Client: The target is a peptidase C39-like domain-containing protein from Bacillota.

Target sequence: MEKPARTPYSKDGYIIDQAKLTGIRYGVFTSDVNGCGWIAAYNFLKRMGQDADEQTLADALIRHTLLRGLAGTDTFRLRRHLKRHGYRMPIKIRFNKKARLPDGTSAGIIWYCHKDGFHFVTFYADRSISPEEHGEARFRFLNGLAGHENHLDTMTGFLTKNNIIPFALILTWPGKSANE

Starting binder: SEDEENEDDFRQFMRIYDTVAAEGLANHPLIFKGLLILAVRAAPTEKYRRKVLARLEKRNPRLAAAFRRATQ

Consultant: Every structure here, and every judgment that binding rises, falls or holds, is computed rather than measured.

Client: Could E23A give the binder a tighter hold on the target?

Consultant: No, the predicted hold stays similar. Binder E23, in helix 1, rests against target F95, and alanine keeps that contact, so the charge seems dispensable. The parent sequence stays.

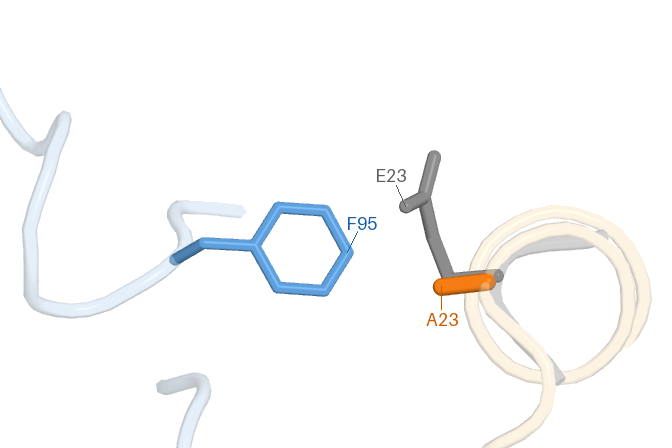
E23A beside target F95, with the old side chain gray, the new one orange and target residues blue. Only one of the repeated predictions is pictured each time, with dashes for its possible hydrogen bonds; the text goes by what most predictions agree on, which may be fewer bonds.

Client: Is G34A deleterious to binding?

Consultant: No, it is predicted to be advantageous. Glycine in the binder's helix 2 only grazes target W111 and F118, whereas alanine packs against both. The added methyl probably fills a gap beside these rings, and alanine also suits helices better. This becomes the parent sequence.

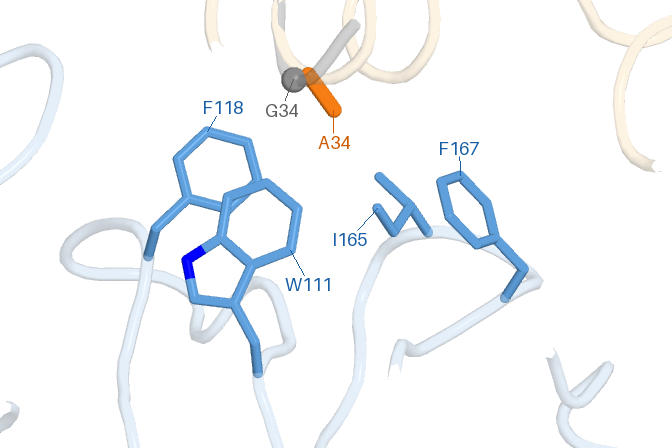
G34A with target W111, F118, I165 and F167.

Client: Are D9N, Q12S and F13Y together likely to hurt the interaction?

Consultant: Yes, badly, according to the prediction. Binder N9 loses aspartate's salt bridge to target R80. S12 trades packing on target I91 for a hydrogen bond to R79, and Y13 hardly reaches target F76, where phenylalanine sat snugly. Any of these losses could contribute.

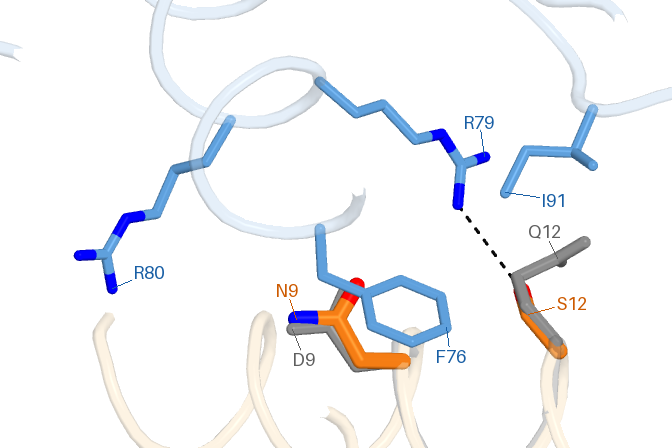
D9N and Q12S with target F76, R79, R80 and I91.

Client: Do E2H, E5L and R15Q push affinity up or down?

Consultant: Far down, in the model. The binder's glutamates give up salt bridges to target R77, R80 and R84, although L5 still touches R80. Q15 loses arginine's hydrogen bond to the target's I91 backbone and its packing on I93. The blame can't be divided from this round.

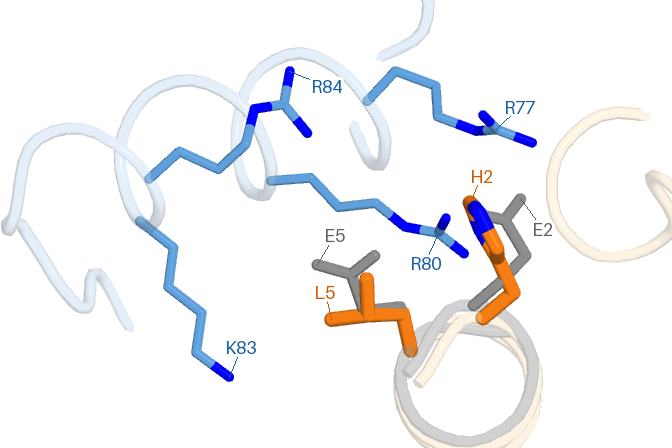
E5L and E2H with target R77, R80, K83 and R84.

Client: Give a verdict on E23Q: tighter, looser or the same?

Consultant: The same, as predicted. Glutamine lies against target F95 just as glutamate does, again suggesting that this contact needs no charge. The swap isn't kept.

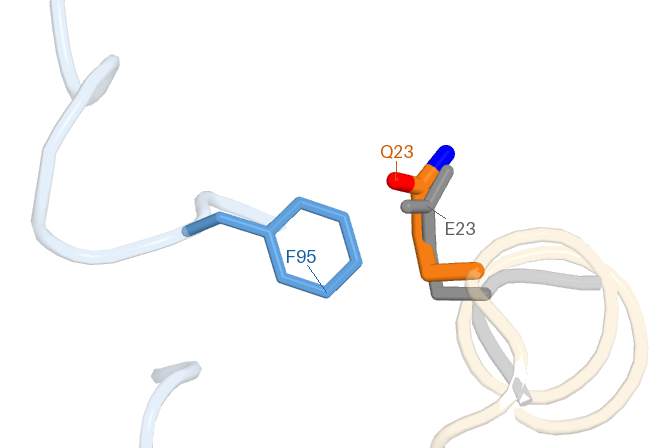
E23Q beside target F95.

Client: Does binding get worse or better with R15Y, E23K and L30K?

Consultant: Worse is the prediction. Both lysines keep their predecessors' contacts, K23 with target F95 and K30 with target I164 and I165. Y15 packs on target I93 but loses the I91 backbone hydrogen bond, a plausible cause that this combination doesn't isolate.

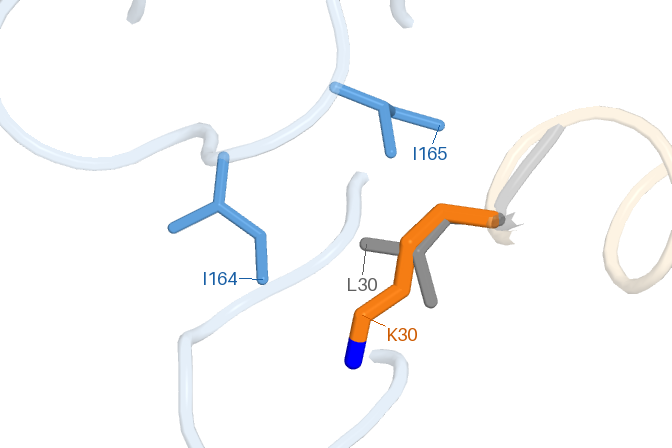
L30K with target I164 and I165.

Client: Could R15K alone tighten the hold?

Consultant: No, the modelled hold is looser. Lysine keeps the positive charge, yet loses the bond to target I91 and only brushes I93. Arginine's reach and flat, hydrogen-donating tip seem to matter more than charge alone.

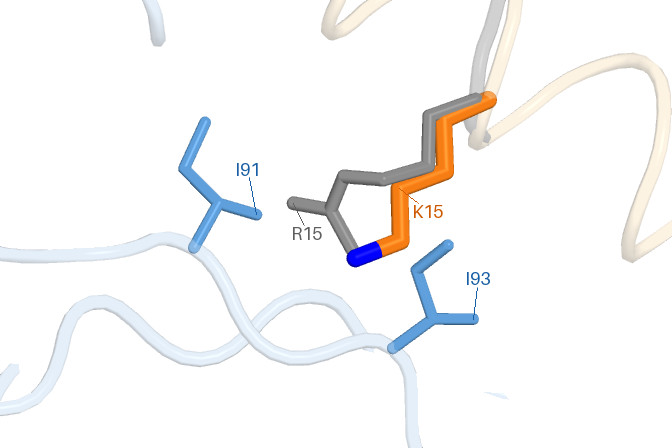
R15K with target I91 and I93.

Client: Is the combination N6Y, T19F and A42Y deleterious?

Consultant: Yes, it is predicted to be severely so. Y6 replaces a hydrogen bond to target R80 with packing, and F19 keeps threonine's contacts with target I93 and F95. Y42 leans on target F76 more than alanine does, while binder R41 loses that ring. Crowding is possible, but the contacts don't explain so large a drop.

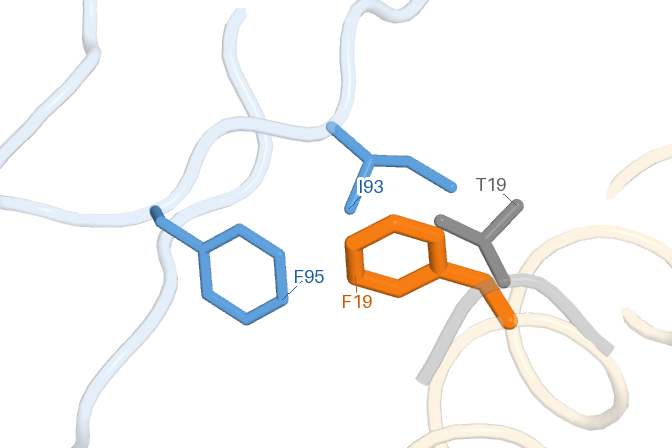
T19F with target I93 and F95.

Client: Is L30M likely to hurt the interaction?

Consultant: No, it is expected to stay the same. In the binder's loop before helix 2, leucine touches target I164 and I165, and methionine keeps only I165. The I164 contact appears expendable. The parent sequence still carries just G34A.

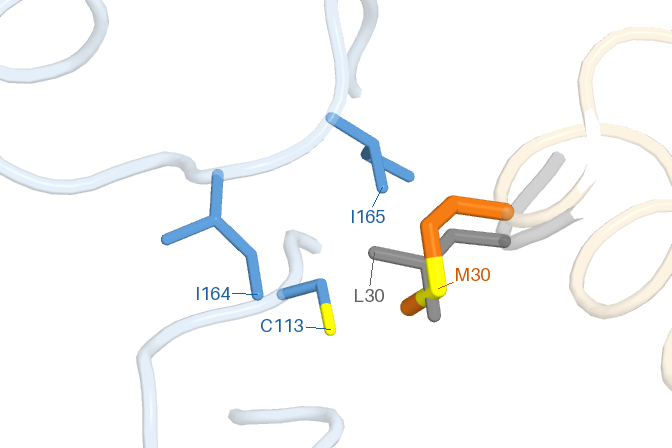
L30M with target C113, I164 and I165.

Client: Which way do V20L, K33P and R41Q push affinity?

Consultant: Up, the prediction says. The larger L20 reaches target F95 as well as F167. Q41 still packs on target D74 and F76, but exchanges arginine's hydrogen bonds to the G72 and T73 backbone for bonds to T75's backbone and side chain. Position 33 has no lasting target contact either way. Fuller packing and the new bonds may both help, though neither is isolated. All three swaps enter the parent sequence.

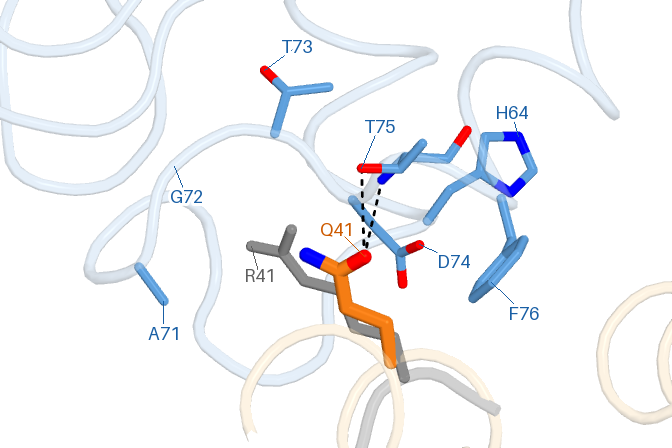
R41Q with target residues including G72, T73, D74, T75 and F76.

Client: What is the verdict on D9W?

Consultant: Looser predicted binding. Tryptophan still touches target F76 but cannot form the salt bridge to R80. Binder E5 and N6 also lose their hydrogen bonds to R80, and F13 loses F76. A small acid seems to suit this spot, and bulk may unsettle its neighbours.

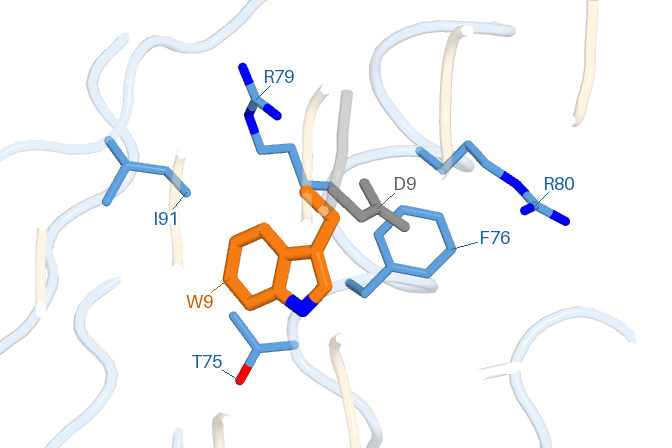
D9W with target residues including F76 and R80.

Client: Is binding worse or better with E5W?

Consultant: Most likely neither, by the prediction. Binder position 5 loses its salt bridge to target R84 and its backbone hydrogen bond to R80, but tryptophan lies against R80 and K83. That packing, plus a new bridge from binder E2 to R80, may compensate. The parent sequence keeps E5.

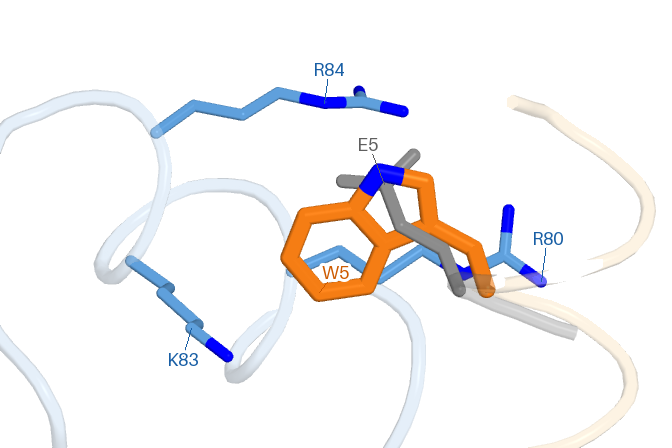
E5W with target R80, K83 and R84.

Client: Could L30A tighten the hold?

Consultant: No, the computed hold is similar. In this parent sequence leucine touches only target I165, and alanine manages that too, so the extra bulk apparently adds little. L30 stays.

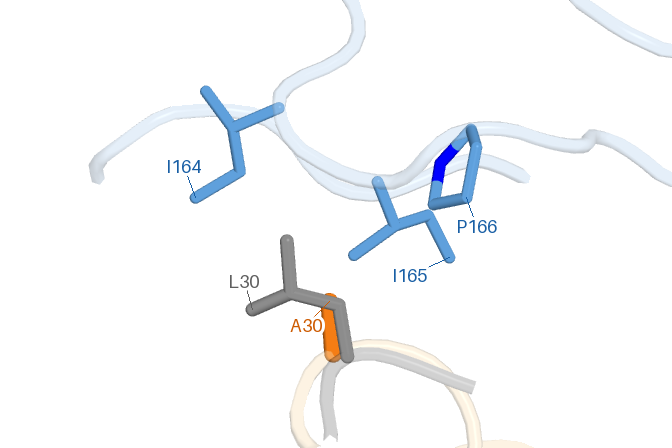
L30A with target I164, I165 and P166.

Client: Is E5D deleterious?

Consultant: No, it is predicted to be neutral. Aspartate forms salt bridges with target R80, K83 and R84, where glutamate bridges R84, but loses the backbone hydrogen bond to R80. Extra charge pairs may be worth little where water competes for them. The swap isn't adopted.

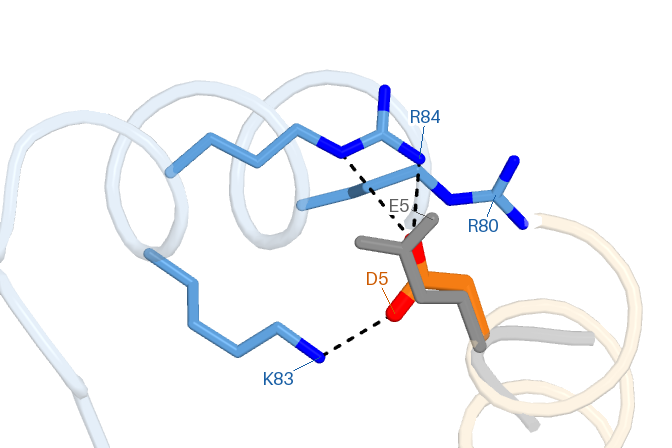
E5D with target R80, K83 and R84.

Client: Are E5N, F13Q and L30V likely to hurt?

Consultant: Yes, a large loss is predicted. N5 keeps only its packing on target R80, while Q13 still touches target F76 and V30 still touches I165. Since positions 5 and 30 tolerate other swaps, I suspect the replacement of binder F13's ring with a polar amide, but the contacts don't establish that.

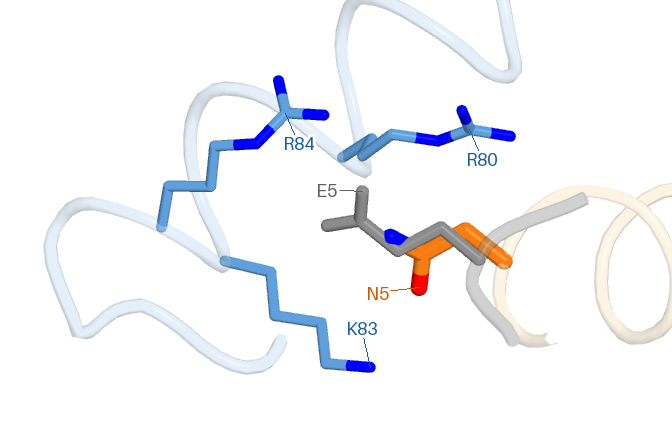
E5N with target R80, K83 and R84.

Client: Do L20V, A34G and K58A move affinity up or down?

Consultant: Down, as modelled. V20 loses target F95, and G34 gives up snug packing against target W111, F118 and F167. Position 58, in the binder's helix 3, has no stable target contact before or after. Thinner packing is the likely cause, consistent with the predicted gain from G34A alone.

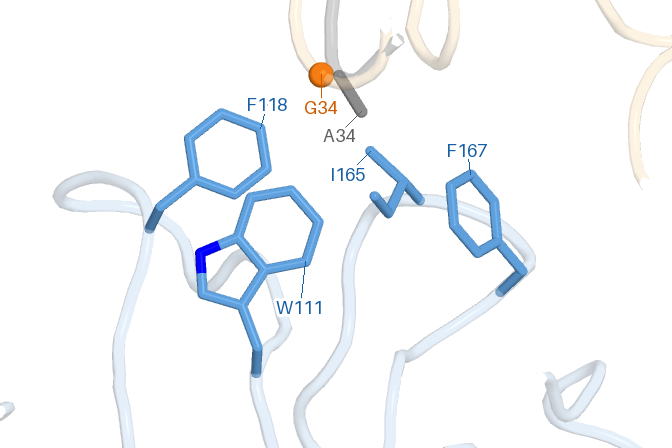
A34G with target W111, F118, I165 and F167.

Client: And L30D: tighter, looser or the same?

Consultant: The same, in the prediction. Even aspartate keeps the contact with target I165, which suggests that this loop position is exposed enough to accept a charge. The parent sequence is unchanged.

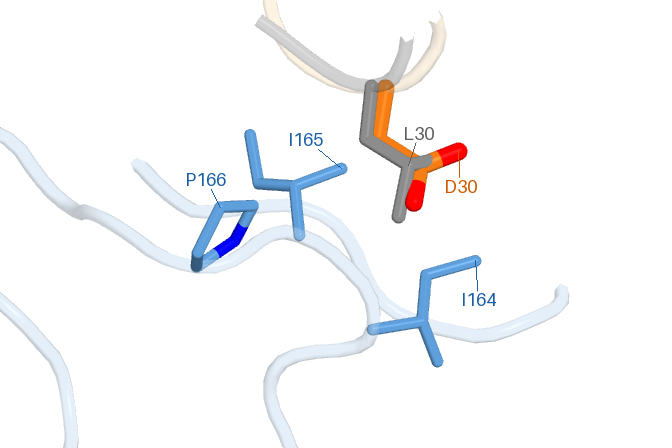
L30D with target I164, I165 and P166.

Client: Which design is best overall?

Consultant: The one carrying V20L, K33P, G34A and R41Q. It is predicted to bind far better than the starting binder, with a confidently modelled interface.

Its sequence is: SEDEENEDDFRQFMRIYDTLAAEGLANHPLIFPALLILAVQAAPTEKYRRKVLARLEKRNPRLAAAFRRATQ

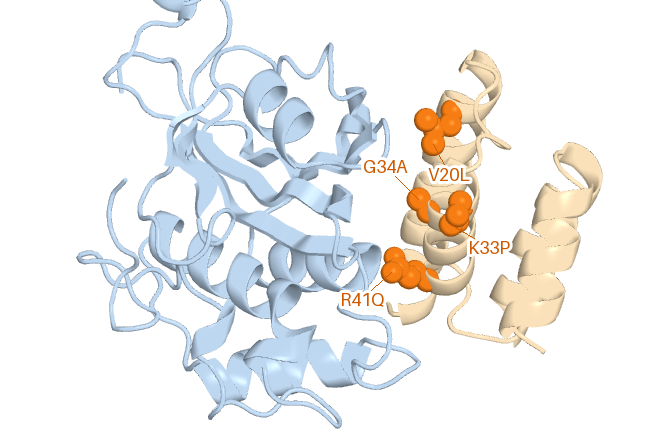
The final complex, with the target pale blue, the binder pale orange and side chains that differ from the start as orange spheres.

Client: What does this target want from a binder?

Consultant: The predictions favor close nonpolar packing on its aromatic and aliphatic surface. Binder A34 fits against target W111, F118 and F167, and L20 spans target F95 and F167. Binder F13, I16 and L38 gather around target F76, though none is tested by a single swap.

Among polar contacts, they favor binder D9, a small acid paired with target R80, and binder R15, which reaches the target's I91 backbone. Binder Q41 bonds to target T75, but its support comes only in combination with L20 and P33.

Binder positions 5, 23 and 30 accept varied side chains without predicted gain. The predictions argue against glycine at 34, lysine at 15 and tryptophan at 9 and, less certainly, against replacing F13 or adding several aromatic side chains at once.